The target is a polymerase beta nucleotidyltransferase domain-containing protein from the Terrabacteria group, possibly a single domain of it.

Target sequence: MAVERTQLDDLVGKAVRLLRERIRVDAVFLFGSQVTGETHEHSDLDIAIFSREADQLGLIGRMKLGARLQQACGDIIEPHFFPAWALEDPPRGSLAEHVIKTGRRMA

Starting binder: MLTEEELFARRIFKNLRIMIKELEFDAYKGVNKEDIKEVVKELKEIIKEFDYESEEVAKFRKEIEKIEKKLQ

This is the structural model for those sequences.
Amino acid sequence: MAVERTQLDDLVGKAVRLLRERIRVDAVFLFGSQVTGETHEHSDLDIAIFSREADQLGLIGRMKLGARLQQACGDIIEPHFFPAWALEDPPRGSLAEHVIKTGRRMA
Amino acid sequence: MLTEEELFARRIFKNLRIMIKELEFDAYKGVNKEDIKEVVKELKEIIKEFDYESEEVAKFRKEIEKIEKKLQ
Repeated sequence: MAVERTQLDDLVGKAVRLLRERIRVDAVFLFGSQVTGETHEHSDLDIAIFSREADQLGLIGRMKLGARLQQACGDIIEPHFFPAWALEDPPRGSLAEHVIKTGRRMA
Repeated sequence: MLTEEELFARRIFKNLRIMIKELEFDAYKGVNKEDIKEVVKELKEIIKEFDYESEEVAKFRKEIEKIEKKLQ
């Protein structure tokens, strides 16, 4: 699977617009294999969503919102939700820290 | 063959699996086992809305059992 930068930008842009219909989006990062260039048979599009309002949805609400993203943008989307405070103070060794250090900010 | 509701449920289960993997990674403490148990309870309510049996609905029930077993 080869996903060009402009195709990624368009897909993530659509996802961000859909997210903003439901929650405030403080940041969105692309991370994982699509950023490192290690794409192959199971290359997913890992997106990290930092939001001050994600916790208010609860866990099931976040899962349902992820499902709506997948319905609209493609099942390759793998959503990961983080609290907004993790942007400024990510726990050492956490996935949020990894995303911020190695990912590509898209919004 | 899958209904729109079955597809939506399948996506919810996928996202739950993603969240469980993040918990097992444990570099970030945003989700705990009690929270996963609450999600499982809500998934059971979603599955109850299928007043019929299908191969896909049976798979959802089996996956719930597997998740509960992992939470022990």

All structures and outcomes here are model predictions, so experiments might show different effects on binding.

Round 1. The binder's loop residue Val31 rests against the target's Leu59, and Glu42, in its second helix, against target Ile60. How do Val31His and Glu42Ile together compare with the start?

Result: The pair ranks lower, so the starting binder remains the working design. Ile42 still meets Ile60, but His31 finds no lasting partner. Losing a nonpolar contact with Leu59 may matter, though the two mutations cannot be judged separately.

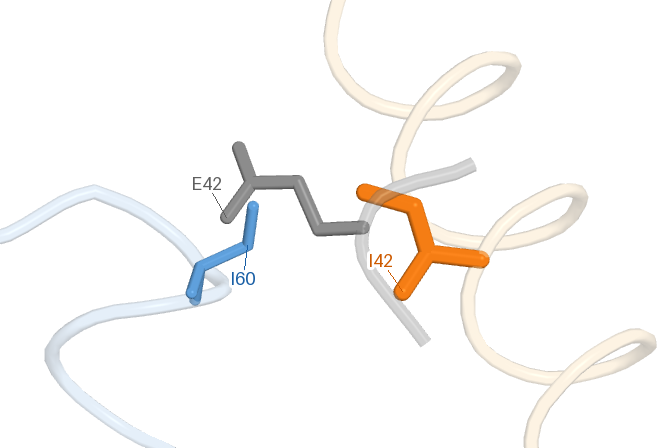
Glu42Ile beside target Ile60, with the old side chain gray, the new one orange and target residues blue. These views use one predicted model apiece and draw its polar contacts as dashes; a bond that most other predictions lack is treated as absent in the text.

Round 2. Leu16, in the binder's first helix, lies against the target's Met63. What does Leu16Arg do?

Result: The design ranks far lower, and the model cannot place it reliably on the target. A charged side chain is probably a poor neighbor for the greasy methionine.

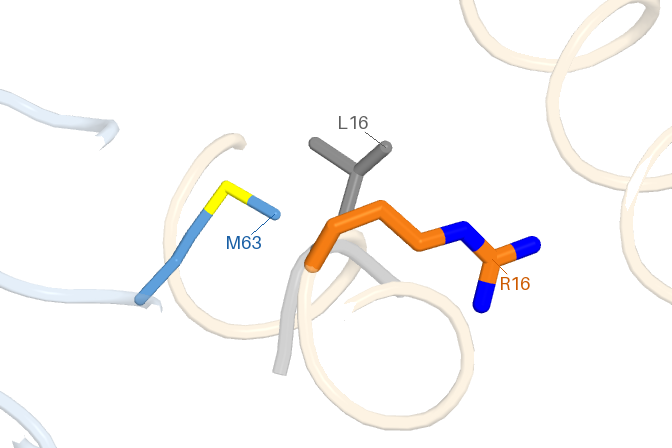
Leu16Arg with target Met63.

Round 3. Glu4, near the beginning of the binder's first helix, only grazes the target's Gln71. How does Glu4Leu fare?

Result: It ranks lower. Leu4 makes no consistent contact, and binder Tyr28 loses target Pro91. So marginal a position offers no clear explanation.

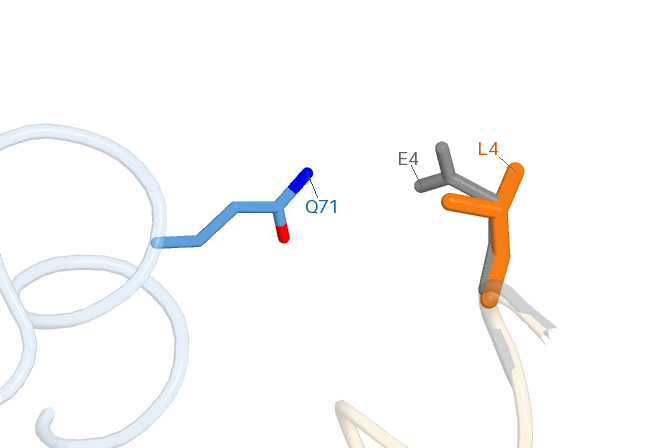
Glu4Leu near target Gln71.

Round 4. Binder Asn15, midway along the first helix, touches the target's Met63 and Pro79 and hydrogen-bonds to Gln70 and the Met63 backbone. What follows from Asn15Leu?

Result: A lower rank, with the binder shifting on the target. Leu15 contacts target Met63, Gly66, Ala67 and Pro79 but cannot form either hydrogen bond. The added nonpolar contact apparently does not replace what the amide provides.

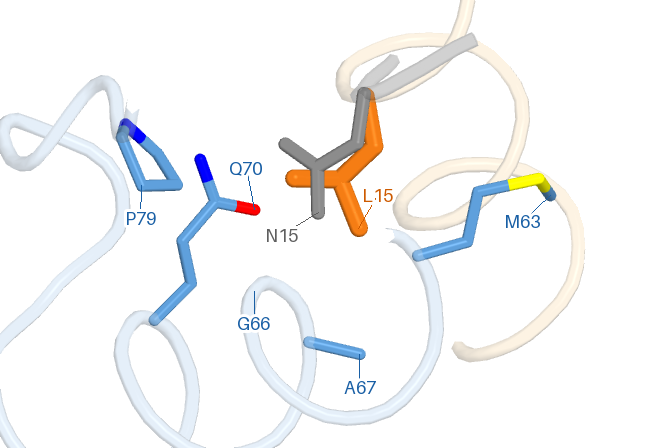
Asn15Leu among target Met63, Gly66, Ala67, Gln70 and Pro79.

Round 5. What happens with Asn15Gly, which removes that same binder side chain from between the target's Met63, Gln70 and Pro79?

Result: The binder ranks far lower and has no dependable predicted placement. Glycine gives up both the side-chain hydrogen bonds and the packing, and it may also loosen the helix.

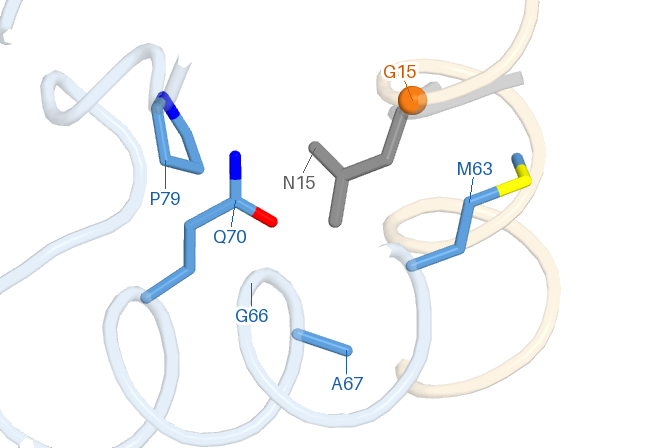
Asn15Gly with target Met63, Gly66, Ala67, Gln70 and Pro79.

Round 6. Phe8, in the binder's first helix, lies across the target's Lys64, Ala67 and Arg68. Where does Phe8His rank?

Result: Lower than the working design. His8 keeps none of those contacts steadily. Its smaller, more polar ring seems less suited to covering alanine and the hydrocarbon stems of lysine and arginine.

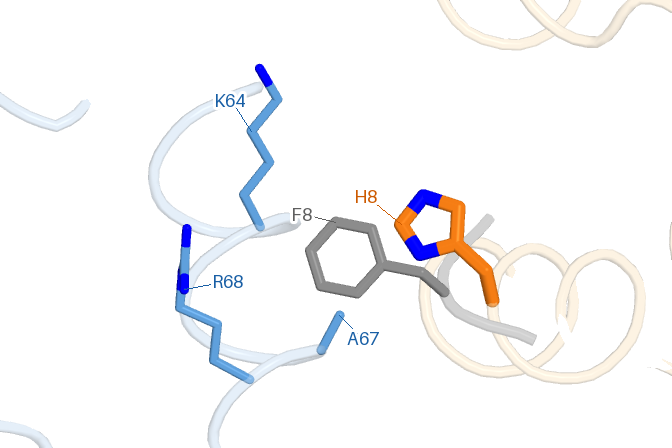
Phe8His facing target Lys64, Ala67 and Arg68.

Round 7. In the binder's first helix, Leu16 touches target Met63 and Phe25 touches target Leu95. What is the effect of Leu16Met with Phe25Tyr?

Result: This pair ranks higher and becomes the working design. Met16 stays against Met63, while Tyr25 reaches target Ser94 as well as Leu95. Flexible methionine preserves a nonpolar contact, and tyrosine's hydroxyl may suit the partly polar loop, but either mutation could be responsible.

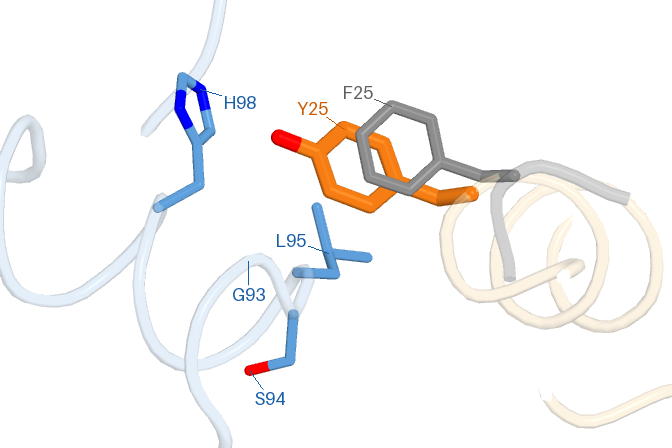
Phe25Tyr with target Gly93, Ser94, Leu95 and His98.

Round 8. The binder's Ile12, also in the first helix, sits against target Met63 and Lys64. How does Ile12Leu compare?

Result: It ranks higher and is carried forward. Leu12 keeps both partners. Elsewhere, binder Ile18, Met19 and Lys29 gain target Pro79, Arg62 and Gly93, respectively, although binder Asn15 loses Pro79 and its bond to the Met63 backbone. Leucine branches farther from the backbone and favors helices, which may let this one settle better.

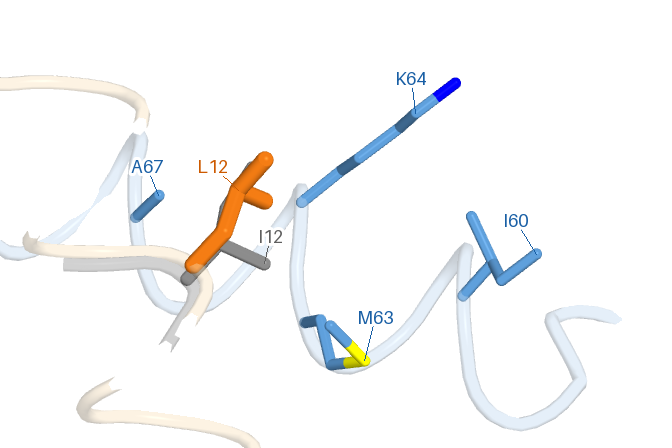
Ile12Leu beside target Ile60, Met63, Lys64 and Ala67.

Round 9. Lys33, in the binder's second helix, has no regular contact with the target. What does the charge reversal Lys33Glu do?

Result: The design ranks far lower. Glu33 has no lasting partner either, yet binder Met16 loses target Met63, and binder Tyr25 and Asp26 lose contacts around target Ser94 and Leu95. The effect appears indirect, and the contacts do not reveal its cause.

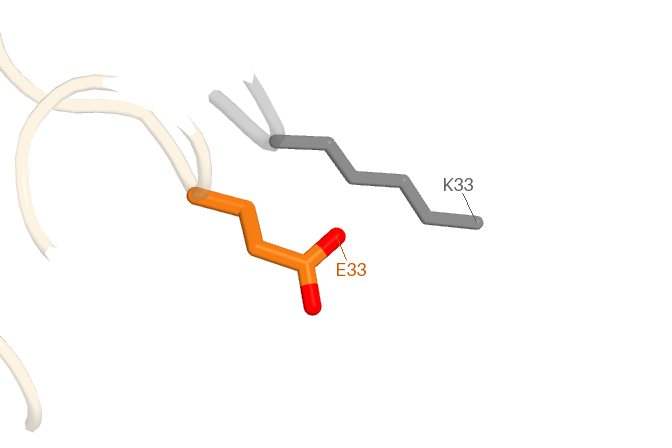
Lys33Glu, with the old binder laid onto the new pose and no target residue close enough to draw.

Round 10. Binder Glu4 brushes target Gln71, while Asp26, late in the first helix, touches target Ser94 and hydrogen-bonds to the Leu95 backbone. How do Glu4Lys and Asp26Lys perform together?

Result: They rank lower. Neither lysine holds on to the target. Lysine cannot accept a hydrogen bond as aspartate does, a plausible cost at position 26, though position 4 may contribute.

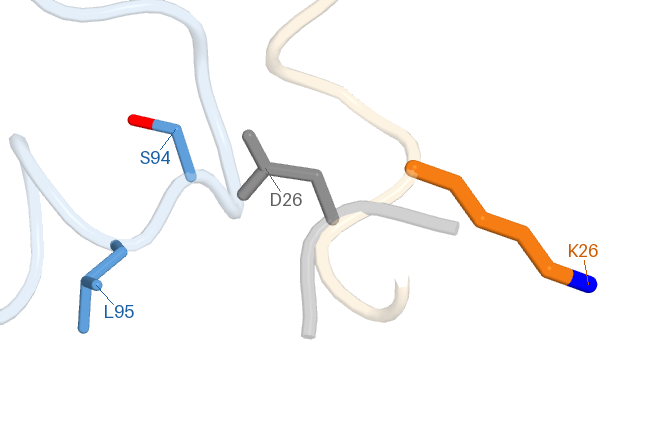
Asp26Lys near target Ser94 and Leu95.

Round 11. Binder Arg11, in the first helix, lies along target Ala67, Gln70 and Gln71 and forms a salt bridge with Asp75. Binder Leu12 meets target Met63 and Lys64, and binder Glu42 now meets Leu59. What comes of Arg11Val, Leu12Ile and Glu42Leu?

Result: The trio ranks far lower, and where the binder sits becomes uncertain. Valine has neither arginine's reach nor its charge, making the salt bridge a likely casualty. Reversing the favorable change at position 12 may add to the drop, but no mutation is isolated here.

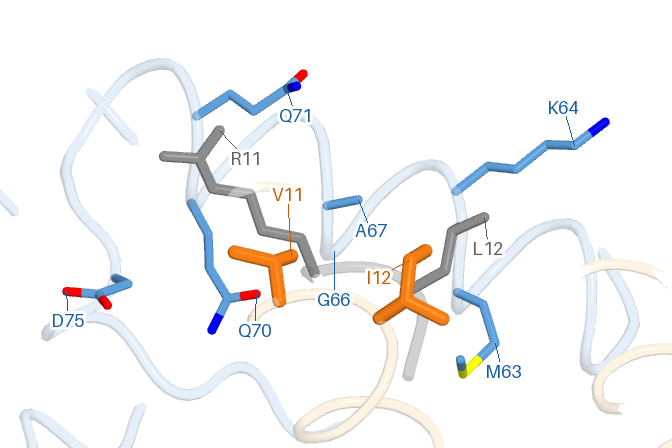
Arg11Val and Leu12Ile with target Met63, Lys64, Gly66, Ala67, Gln70, Gln71 and Asp75.

Round 12. Binder Asp26 contacts the target's Ser94 and the backbone of Leu95. How does Asp26Asn fare?

Result: It ranks about level, and the working design keeps aspartate. Asn26 preserves both the Ser94 contact and the hydrogen bond. Shape and a hydrogen-bonding group therefore seem to count for more here than negative charge.

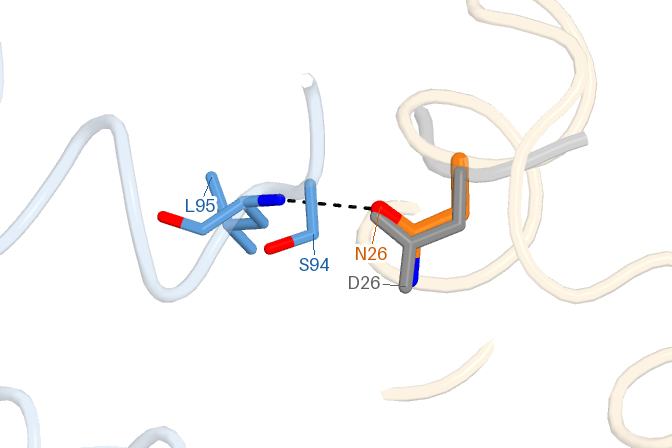
Asp26Asn beside target Ser94 and Leu95.

Round 13. In the binder's first helix, Lys21 forms a salt bridge with target Glu78, and Asp26 engages target Ser94 and Leu95. What do Lys21Leu and Asp26Ser do?

Result: Together they rank far lower. Neither new residue stays in contact, and the binder's Val31 and Asn32 lose target Ser94 and Pro91. Leucine cannot pair with glutamate and serine may be too short to reach the backbone, so both could share in the loss.

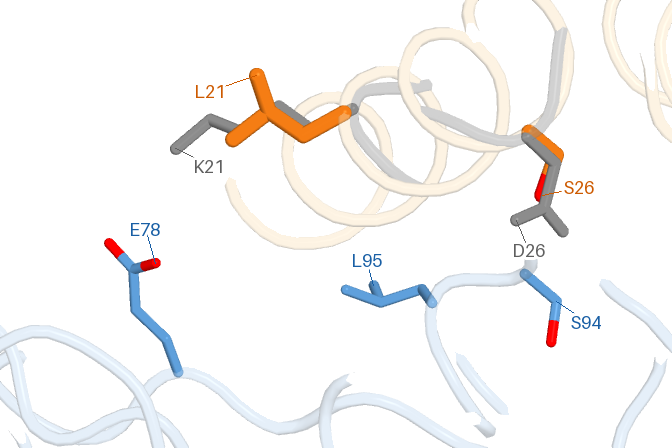
Asp26Ser and Lys21Leu with target Glu78, Ser94 and Leu95.

Round 14. Binder Asn15 now touches target Met63 and Gly66 and hydrogen-bonds to Gln70, while binder Tyr25 contacts target Ser94, Leu95 and His98. How does Asn15Ile with Tyr25Phe rank?

Result: Far lower. Ile15 meets Met63, Gly66 and Pro79 without the hydrogen bond, and Phe25 retains only Leu95. Like leucine and glycine at position 15, isoleucine cannot bond to Gln70, which suggests a common cause, although losing the tyrosine may also matter.

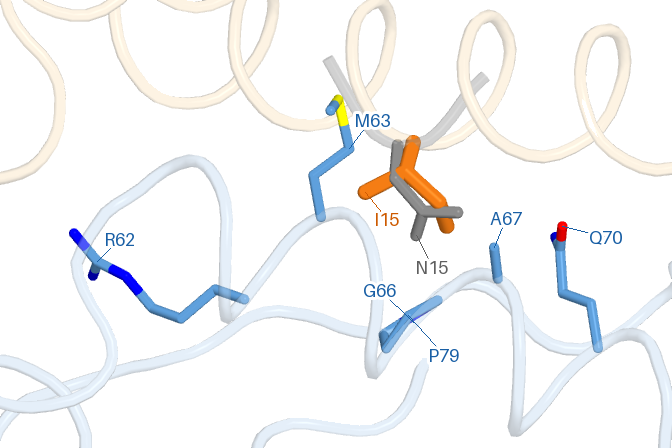
Asn15Ile among target Arg62, Met63, Gly66, Ala67, Gln70 and Pro79.

Round 15. Binder Leu12 rests on target Met63 and Lys64. Farther along the same helix, Glu22 touches target His80 and Leu95 and hydrogen-bonds to the histidine. What follows from Leu12Gln and Glu22Ile?

Result: The design ranks far lower and moves on the target. Gln12 keeps only Met63, and Ile22 keeps only a nonbonded touch on His80. A polar group at a greasy site and a greasy group at a hydrogen-bonding site are both plausible mismatches.

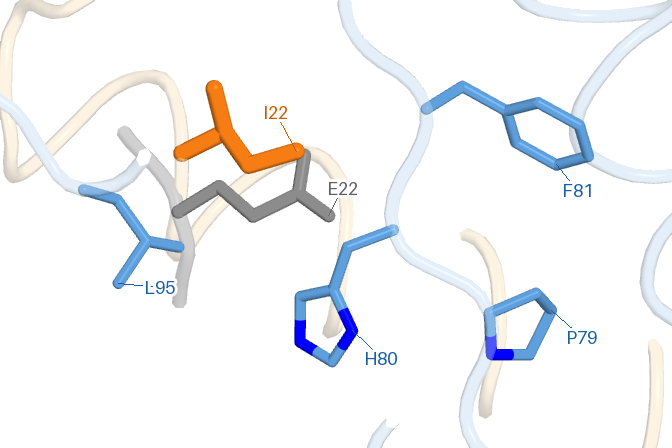
Glu22Ile with target Pro79, His80, Phe81 and Leu95.

Round 16. Lys29, at the end of the binder's first helix, touches target Gly93. Binder Ile47, in the second helix, and Glu56, in the third, have no stable target contacts. What is the effect of Lys29Arg, Ile47Leu and Glu56Val?

Result: The combination ranks higher and becomes the working design. Arg29 only skims Gly93, and Leu47 and Val56 still do not engage the target. The contacts leave the gain unexplained; a change within the binder's own fold is one possibility.

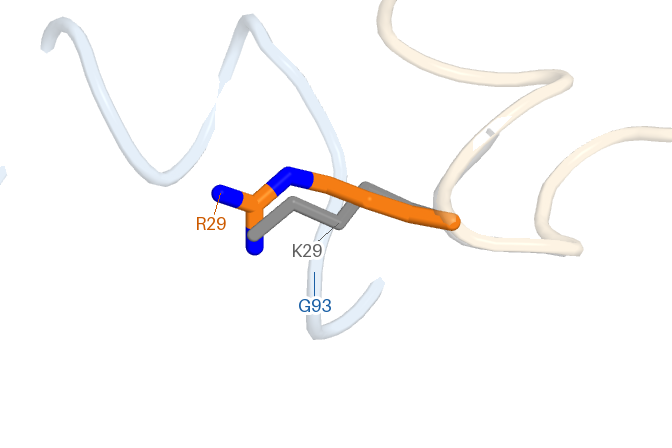
Lys29Arg near target Gly93.

Round 17. Met19, in the binder's first helix, lies against target Leu59, Arg62 and Met63. How does Met19Ile compare?

Result: Its rank is essentially unchanged, and methionine stays. Ile19 keeps Leu59 and Arg62 but loses Met63, while binder Glu22 gains a salt bridge with Arg62. The loss and gain may offset each other.

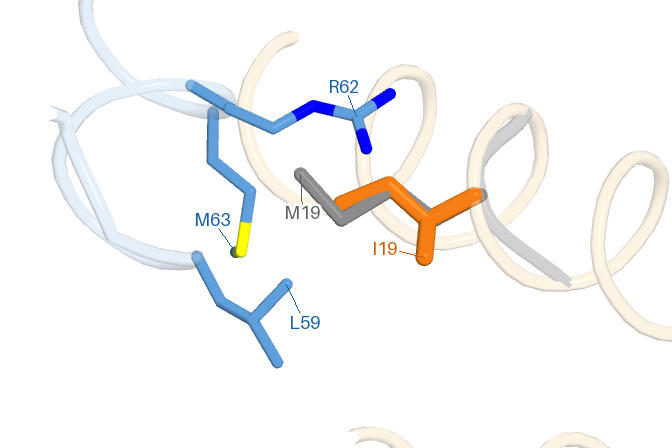
Met19Ile beside target Leu59, Arg62 and Met63.

Round 18. Binder Phe8 covers target Lys64 and Ala67, whereas binder Glu45, in the second helix, and the terminal Gln72 have no regular target partners. What do Phe8Trp, Glu45Gln and Gln72Ala do?

Result: They rank about the same and are not adopted. Trp8 adds target Arg68 to those contacts, while Gln45 and Ala72 remain uninvolved. A larger aromatic ring seems tolerated, with no evident benefit in this combination.

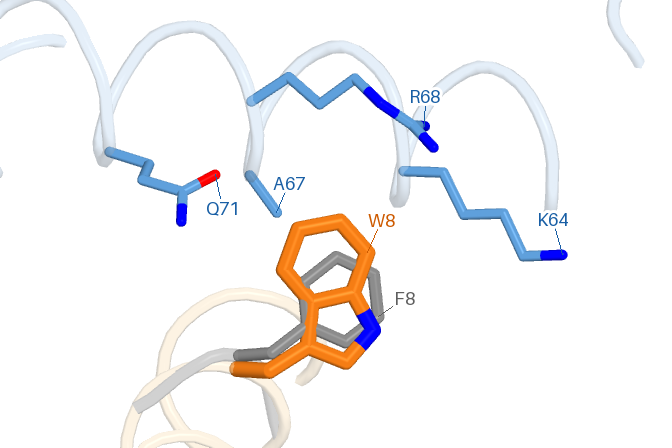
Phe8Trp with target Lys64, Ala67, Arg68 and Gln71.

The best design overall comes from round 16 and carries Ile12Leu, Leu16Met, Phe25Tyr, Lys29Arg, Ile47Leu and Glu56Val. It ranks far higher than the start, and its interface is predicted with confidence.

Final binder: MLTEEELFARRLFKNMRIMIKELEYDAYRGVNKEDIKEVVKELKEILKEFDYESEVVAKFRKEIEKIEKKLQ

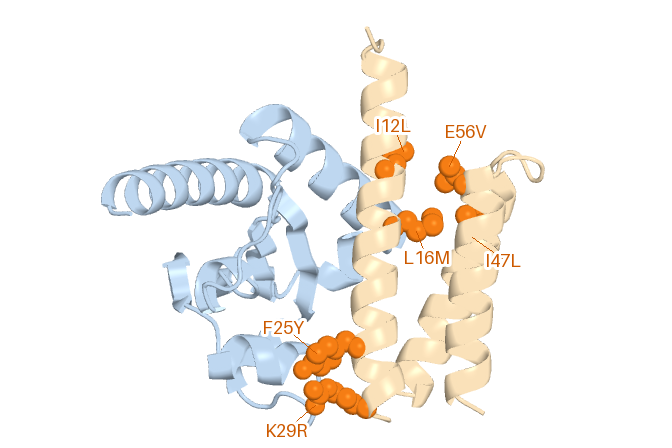
The whole final complex, with the target pale blue, the binder pale orange and side chains that differ from the start shown as orange spheres.

For this target, the predictions favor a binder whose first helix lays nonpolar side chains along the target helix bearing Leu59, Met63 and Ala67. That means a large aromatic at binder position 8, leucine at 12, methionine at 16, and methionine or isoleucine at 19. Binder Ile18 covers target Glu78 to His80, and the second helix adds contacts around Leu59.

The predictions also favor matched polar partners beside this patch. Binder Asn15 bonds to target Gln70, Arg11 and Lys21 pair with target Asp75 and Glu78, and Glu22 bonds to target His80. Binder Tyr25, with aspartate or asparagine at 26, engages target Ser94 and Leu95. The evidence for positions 11, 21, 22 and 25 comes only from combined mutations.

The changes to avoid, by these predictions, are arginine at binder position 16, histidine at 8, glycine or a nonpolar residue at 15, and combinations that strip away the polar partners. Positions with little or no contact also call for care, since Glu4Leu ranks lower and Lys33Glu far lower.